The target is the DNA-binding domain of 6-O-methylguanine DNA methyltransferase from Planctomycetota.

Target sequence: MLTEFQLKMENAVLGLRPGEVVSFGDIAAAAGRPAAARAAGRMLSQSMDTLPWWRVVYSDGQLPPCNPSVQAERLAEEGVQLAAFRVVRSPLGRFKK

Starting minibinder sequence: SRLVAPEDVARVAAEFAREKGLDEVAAHLERHPDVAGPMTPEKAFQIVRNLFSSYGLPEKGEQAVARLREFVRSQ

The predicted pose of the binder on its target:
Amino acid sequence: MLTEFQLKMENAVLGLRPGEVVSFGDIAAAAGRPAAARAAGRMLSQSMDTLPWWRVVYSDGQLPPCNPSVQAERLAEEGVQLAAFRVVRSPLGRFKK
Amino acid sequence: SRLVAPEDVARVAAEFAREKGLDEVAAHLERHPDVAGPMTPEKAFQIVRNLFSSYGLPEKGEQAVARLREFVRSQ
Repeated sequence: MLTEFQLKMENAVLGLRPGEVVSFGDIAAAAGRPAAARAAGRMLSQSMDTLPWWRVVYSDGQLPPCNPSVQAERLAEEGVQLAAFRVVRSPLGRFKK
Repeated sequence: SRLVAPEDVARVAAEFAREKGLDEVAAHLERHPDVAGPMTPEKAFQIVRNLFSSYGLPEKGEQAVARLREFVRSQ
């Protein structure tokens, strides 16, 4: 059973487009609980089959440790610029420039 | 009862990484608790294995997993 908060986080992630990169804190904030980045991370780890999880990173651009090489490859295919396992620039989202 | 705290996963694996001079891997592991909750040991092993493999260090990844497995057994 999903809470209203969990549903809002899922909807925020589902709304991300190719090349749009945000942080776990951004997802939690969009769902009304800006301090709940850990909850966003937990939700994504449990929903990797259904959500575009690779579009969510740490606020400084670092990729989480779970599958950073897979995530980097998917992000690069969407036009995101990375240095090793850190987003430098993306077409959309937190790292737009 | 069979769950491992993300802080313990990060600490044990990062200690191993630093013993091997892999400071970047250790720092990356230490970010894990920021976005994770309790998990099964099998998931923790997979995360550690995948991270070391992402850095091109699959053999050290298995050694780190062995260290983490010993920690879990000691709980």

All structures and mutational effects described here are computed predictions, not measurements.

The mutant I47→P, in helix 3 of the binder, is a poorer predicted binder than the starting design, which remains the incumbent. Isoleucine rests against target C66, whereas proline only grazes target P65. The binder also loses contacts from E7 and P33 to target R38, and from V35 to target F24. Proline is short and cannot donate a helical hydrogen bond, so both lost packing and backbone strain may contribute.

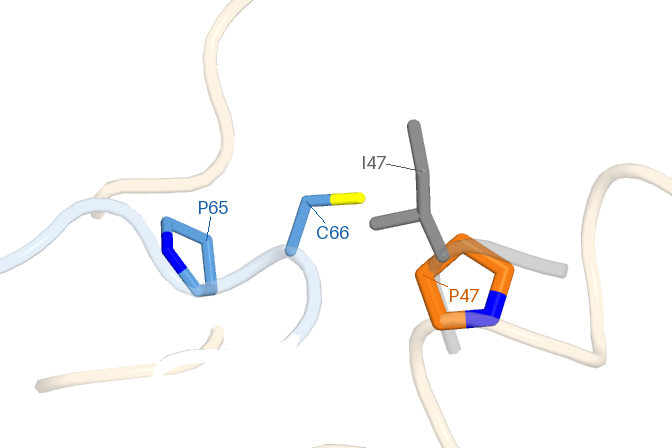
I47→P beside target P65 and C66, with the old side chain in gray, the new one in orange and target residues in blue. Each close-up shows one of several predicted models, with close polar atoms joined by dashes; the text follows the consensus of the predictions, so the two can differ.

With H28→Y, in helix 2, predicted binding is much weaker. The incumbent's histidine nestles among target Q62, P65, P68 and F85 and hydrogen-bonds to the backbone of target L63. The mutant has no reliable placement on the target. Tyrosine is probably too long to fit this niche while keeping that bond.

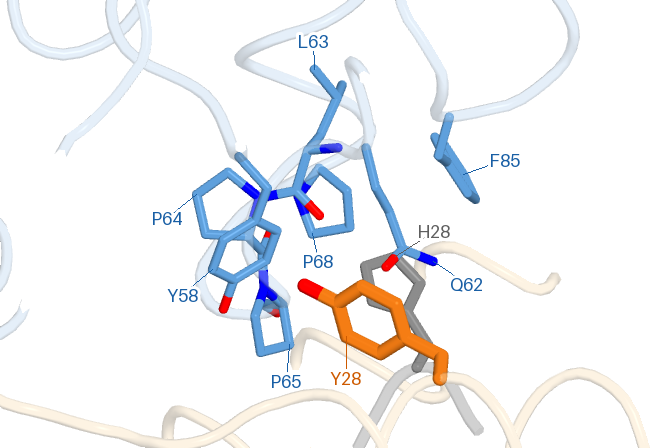
H28→Y, laid onto the earlier pose, among target Q62, L63, P65, P68 and F85.

R31→T, also in helix 2, underperforms in silico. Arginine lies against target Y58, makes a backbone hydrogen bond to it, and reaches target D60 for a salt bridge and Q62 for a hydrogen bond. Threonine still touches Y58 and Q62 but forms none of these polar links. Binder H28 and S54 gain hydrogen bonds, while E7, H32 and P33 lose contacts. Arginine's reach and charge appear useful despite the like charge of target R86 nearby.

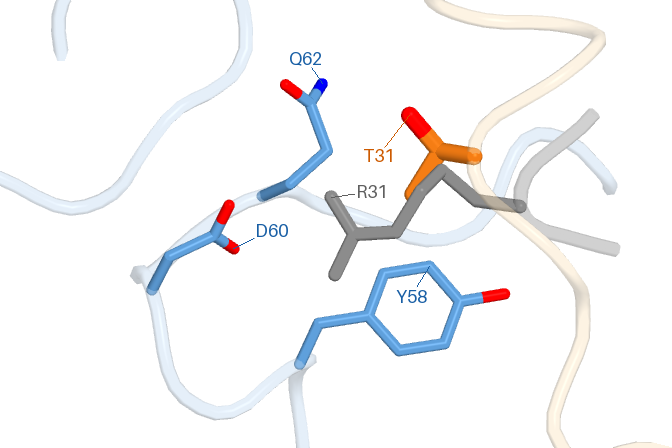
R31→T with target Y58, D60 and Q62.

The double mutant P33→A + V72→I is strongly disfavored by the calculation. In the incumbent, P33 of helix 2 hydrogen-bonds through its backbone to target R38, and V72 of helix 4 has no consistent target contact. No dependable complex emerges for the mutant. Proline may hold the backbone in position for R38, but the two mutations cannot be separated.

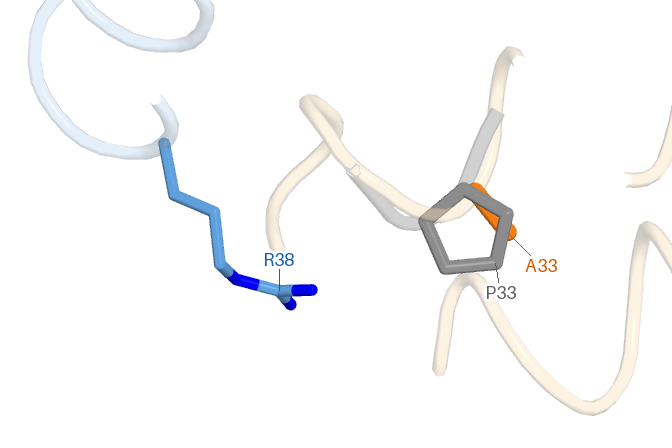
P33→A near target R38, superimposed on the earlier pose.

H28→F + S54→P is predicted to be highly deleterious, and its binding geometry is uncertain. Phenylalanine cannot reproduce the histidine's hydrogen bond to target L63. Binder S54, in helix 3, touches target P68 and F85 and hydrogen-bonds to target S69; proline removes its hydroxyl and may bend the helix. Either mutation could be damaging.

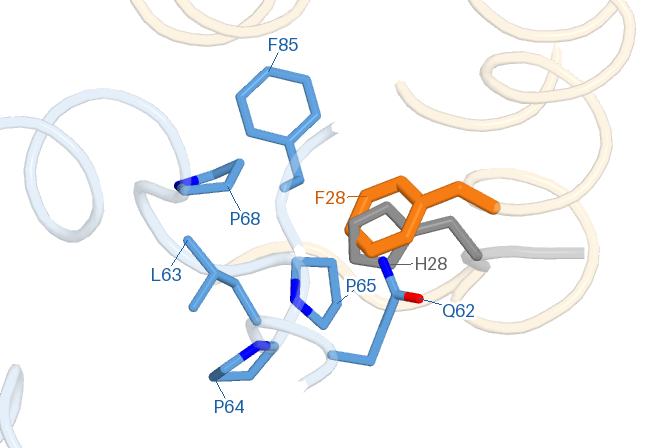
H28→F with target Q62, L63, P65, P68 and F85.

For N50→V, in helix 3, predicted binding is far weaker. The incumbent's asparagine hydrogen-bonds to target N67, whereas the mutant cannot be placed with confidence. Valine has no polar group to pair with that amide, and its branched side chain is less suited to a helix, so the cost may be both chemical and structural.

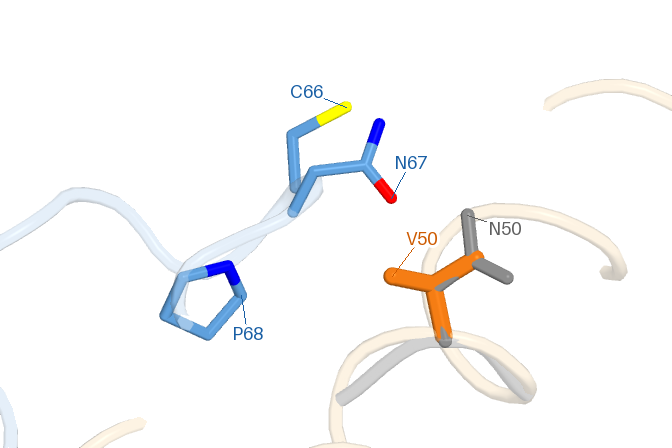
N50→V, laid onto the earlier pose, beside target C66, N67 and P68.

G37→Q + L51→K underperforms badly in silico and yields no trustworthy arrangement of the two proteins. Binder G37 lies in a loop that just brushes target R42, while L51, in helix 3, covers target P65 and P68. A charged lysine would suit those nonpolar rings poorly, although replacing a flexible loop glycine could also be costly.

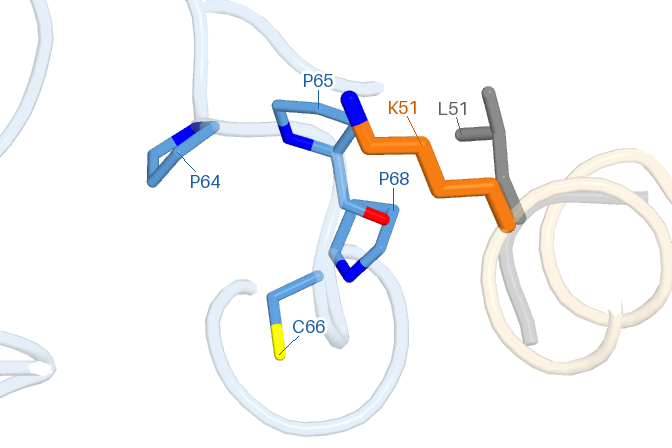
L51→K near target P64, P65, C66 and P68, shown in the earlier pose.

The mutant R31→S + V35→L is a much poorer predicted binder, with no well-defined position on the target. Serine is too short to maintain arginine's links to target D60 and Q62. Leucine enlarges a helix 2 side chain that already sits against target F24 and Y58. How the penalty divides between them is unknown.

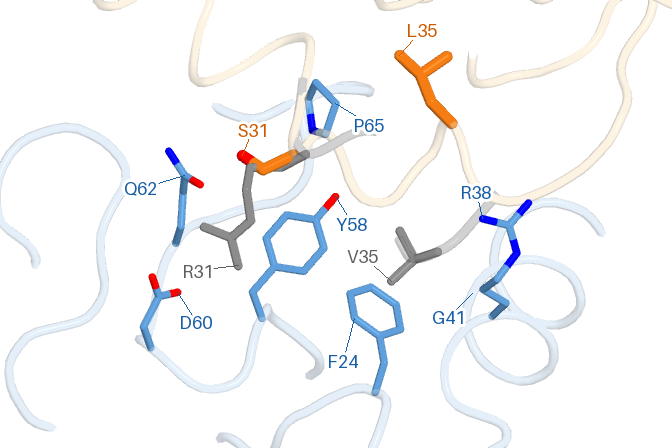
R31→S + V35→L, laid onto the earlier pose, with target F24, Y58, D60 and Q62.

V35→M is heavily disfavored by the calculation. Valine's contacts with the aromatic rings of target F24 and Y58 give way to an uncertain binding mode. Because methionine is also hydrophobic, the likely issue is shape: this site seems to suit a compact, branched side chain better than a long, flexible one.

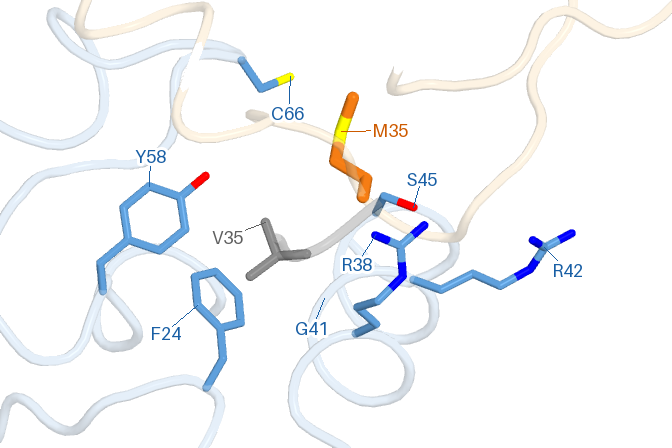
V35→M in the earlier pose, surrounded by target F24, R38, G41, R42 and Y58.

D34→E, in helix 2, outperforms the starting design in silico and becomes the incumbent. Aspartate and glutamate both make only glancing contact with target R38 and Y58. The extra methylene lengthens the side chain without altering its charge, but the contacts do not explain the gain.

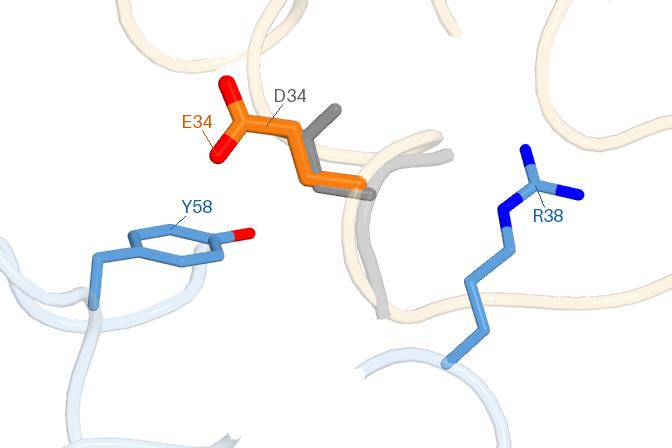
D34→E beside target R38 and Y58.

With H28→N + F71→Y, predicted binding is much weaker than for the new incumbent, and no reliable complex is obtained. Asparagine can form hydrogen bonds but lacks the ring that histidine sets among target Q62, P65, P68 and F85. Binder F71, in helix 4, has no persistent target contact, although its replacement could affect the fold.

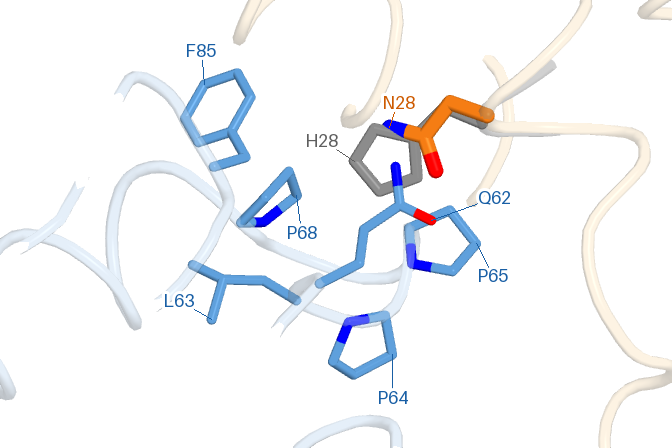
H28→N, superimposed on the earlier pose, with target Q62, L63, P65, P68 and F85.

H28→F on its own is predicted to be strongly deleterious, leaving the binder's placement unresolved. This mutation therefore needs no accompanying proline to do harm. Phenylalanine retains a flat ring but cannot bond to the backbone of target L63. Together with the tyrosine mutant, it suggests that this niche depends on histidine's combination of modest size and polar ring atoms.

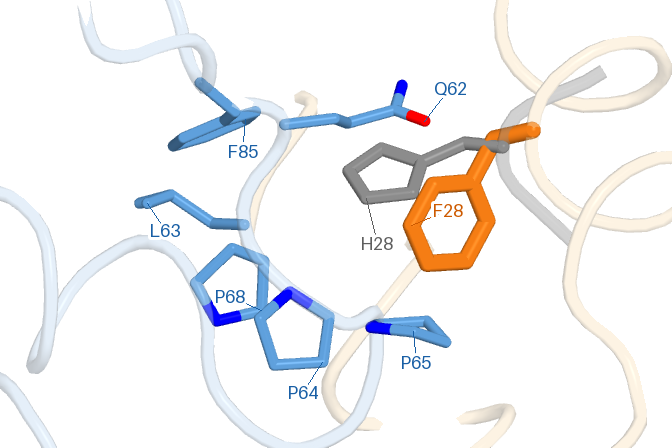
H28→F, laid onto the earlier pose, among target Q62, L63, P65, P68 and F85.

N50→D gives a far poorer predicted binder. In this incumbent the asparagine only skims target C66 and N67. In the mutant the binder shifts, and aspartate instead hydrogen-bonds to target S69 and lies against target F85. Binder V35, A36 and K43 find new contacts, but E7 loses target R38 and H28 loses target P65. Since valine also fares badly, position 50 appears to prefer a neutral polar group.

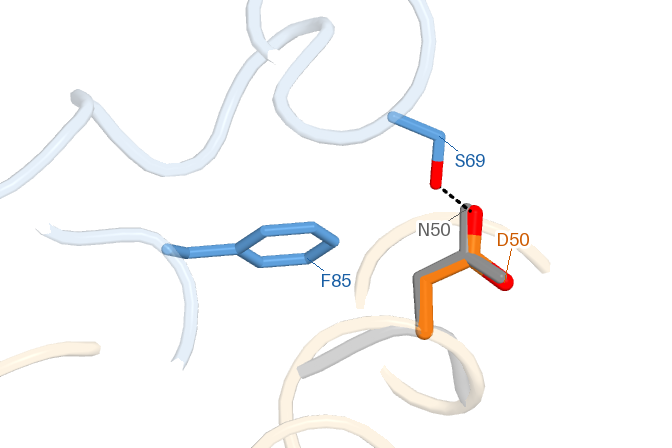
N50→D with target S69 and F85, the old binder laid onto the new pose.

The charge reversal E7→K, in helix 1, is disfavored by the calculation. Glutamate forms a salt bridge with target R38, whereas lysine finds no lasting partner on the target. Losing the attraction to that arginine is the simplest explanation.

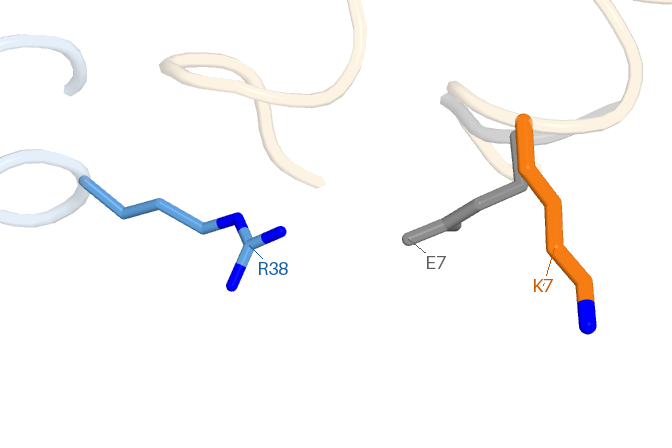
E7→K and target R38.

With H32→L, in helix 2, predicted binding is much stronger, and this mutant, which also carries E34, becomes the incumbent. Both side chains lie against target P65, but wholly nonpolar leucine is plausibly the better match for a proline ring. Neighboring binder residues also engage more closely: E34 now rests on target Y58, and V35 forms a hydrogen bond with target R42, backbone to backbone.

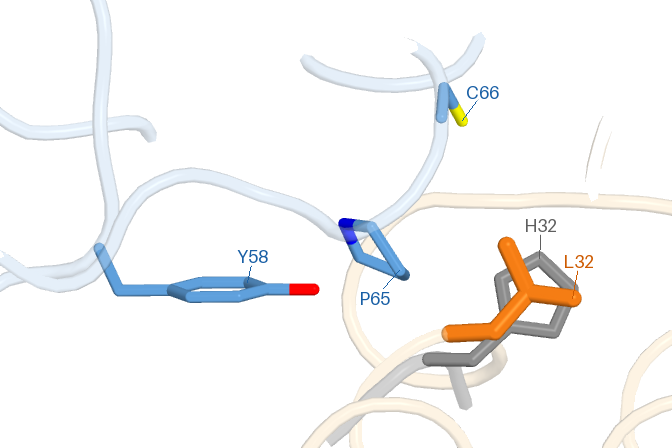
H32→L with target Y58, P65 and C66.

I47→L is predicted to be essentially neutral, so the incumbent keeps its isoleucine. Either isomer makes contact with target C66. Taken with the proline mutant, this suggests that the position calls for a sizeable aliphatic residue compatible with a helix, with little regard for where it branches.

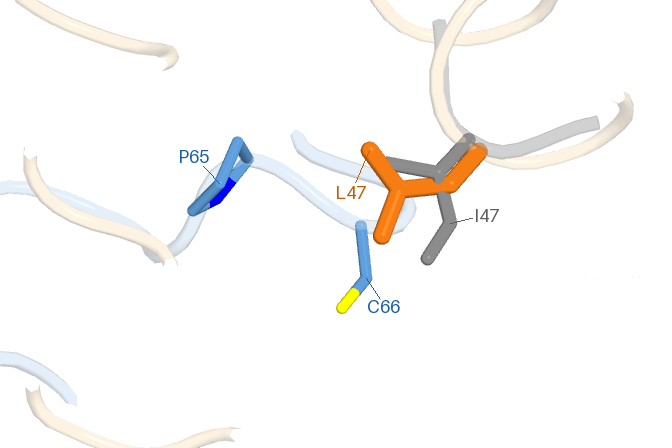
I47→L beside target P65 and C66.

E34→D + S54→D outperforms the incumbent in silico and replaces it. The restored D34 stays against target Y58 and now forms a salt bridge with target R38. Binder D54 keeps serine's contact with target F85 and its hydrogen bond to target S69, while adding a bond to the S69 backbone and packing against target P68 and S69. Elsewhere, binder R31 settles against target Q62, and V35 exchanges its backbone bond to target R42 for contacts with target G41 and P64. Both aspartates gain interactions, so neither can take sole credit, and the earlier advantage of glutamate at position 34 may or may not persist alongside L32.

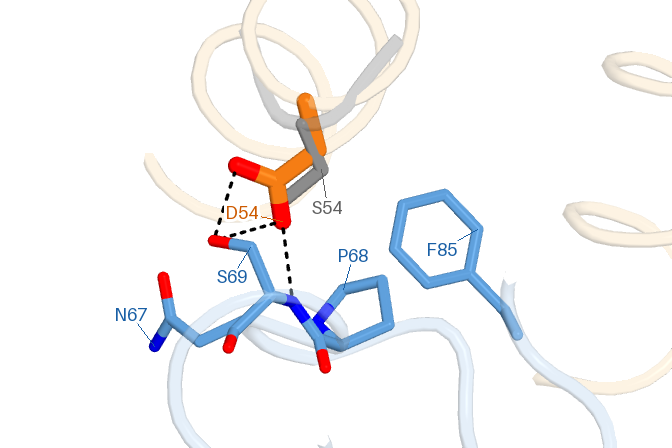
S54→D among target N67, P68, S69 and F85.

For E7→Q + P33→S, predicted binding is weaker. Binder E7 by now only brushes target R38, and glutamine has no stable contact. Serine at position 33 loses proline's backbone hydrogen bond to R38. The salt bridge from binder D34 to that arginine also disappears, as does the packing of R31 against target Q62 and of V35 against target G41. A loosening of this end of helix 2 would fit these losses, but neither mutation is isolated.

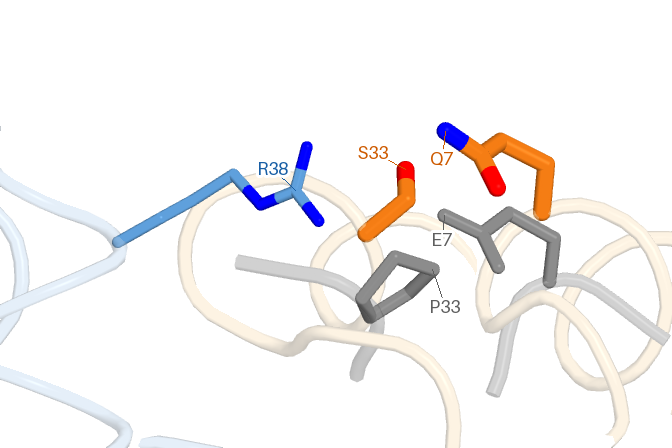
E7→Q + P33→S with target R38.

R31→V is predicted to be severely deleterious and is not retained. The mutant has no credible binding geometry. Valine can supply neither the salt bridge to target D60 nor a side-chain hydrogen bond to target Q62, and it offers less surface to target Y58. As with threonine, a short side chain seems unable to do arginine's several jobs.

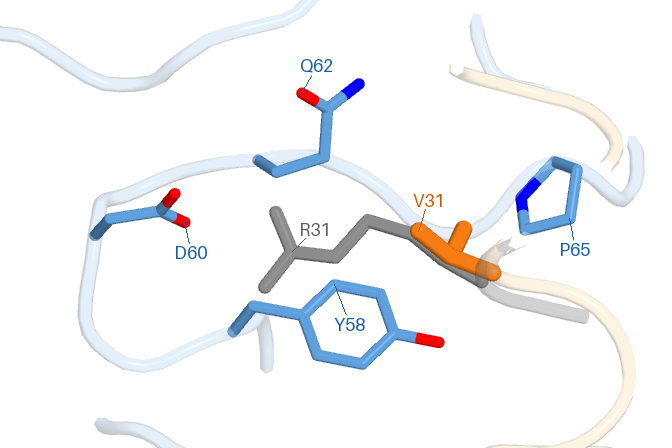
R31→V, laid onto the earlier pose, near target Y58, D60, Q62 and P65.

The best design overall differs from the start by H32→L + S54→D, position 34 having returned to aspartate. It is a much better predicted binder than the starting design, and its interface is modelled with confidence.

Final sequence: SRLVAPEDVARVAAEFAREKGLDEVAAHLERLPDVAGPMTPEKAFQIVRNLFSDYGLPEKGEQAVARLREFVRSQ

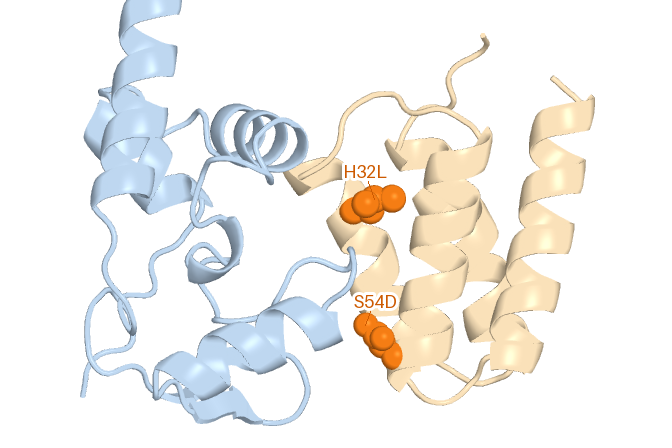
The final complex, with the target in pale blue, the binder in pale orange and the side chains changed by H32→L + S54→D as orange spheres.

The predictions favor a binder whose helices 2 and 3 together grip the target's stretch from Y58 to S69, along with target F85. On helix 2, they favor histidine at position 28, to fill its niche and bond to the backbone of target L63, and arginine at 31, to span target Y58, D60 and Q62. Leucine at 32, against target P65, gives the largest gain from a single mutation, and compact valine at 35 suits target F24 and Y58. Binder P33 and an acidic residue at 34 face target R38, although the evidence for proline comes only from double mutants.

On helix 3, the favored design covers target C66 with isoleucine at 47, where leucine does about as well, and target P65 and P68 with leucine at 51. It presents a neutral amide at 50 to target N67 and aspartate at 54 to target S69, while its untested Y55 lies against target F85.

The calculations argue against larger aromatic rings at binder position 28, short side chains at 31, longer ones at 35, proline at 47, valine or a negative charge at 50, and a positive charge at 7. Lysine at 51 and proline at 54 are also suspect, though each appears only alongside another mutation.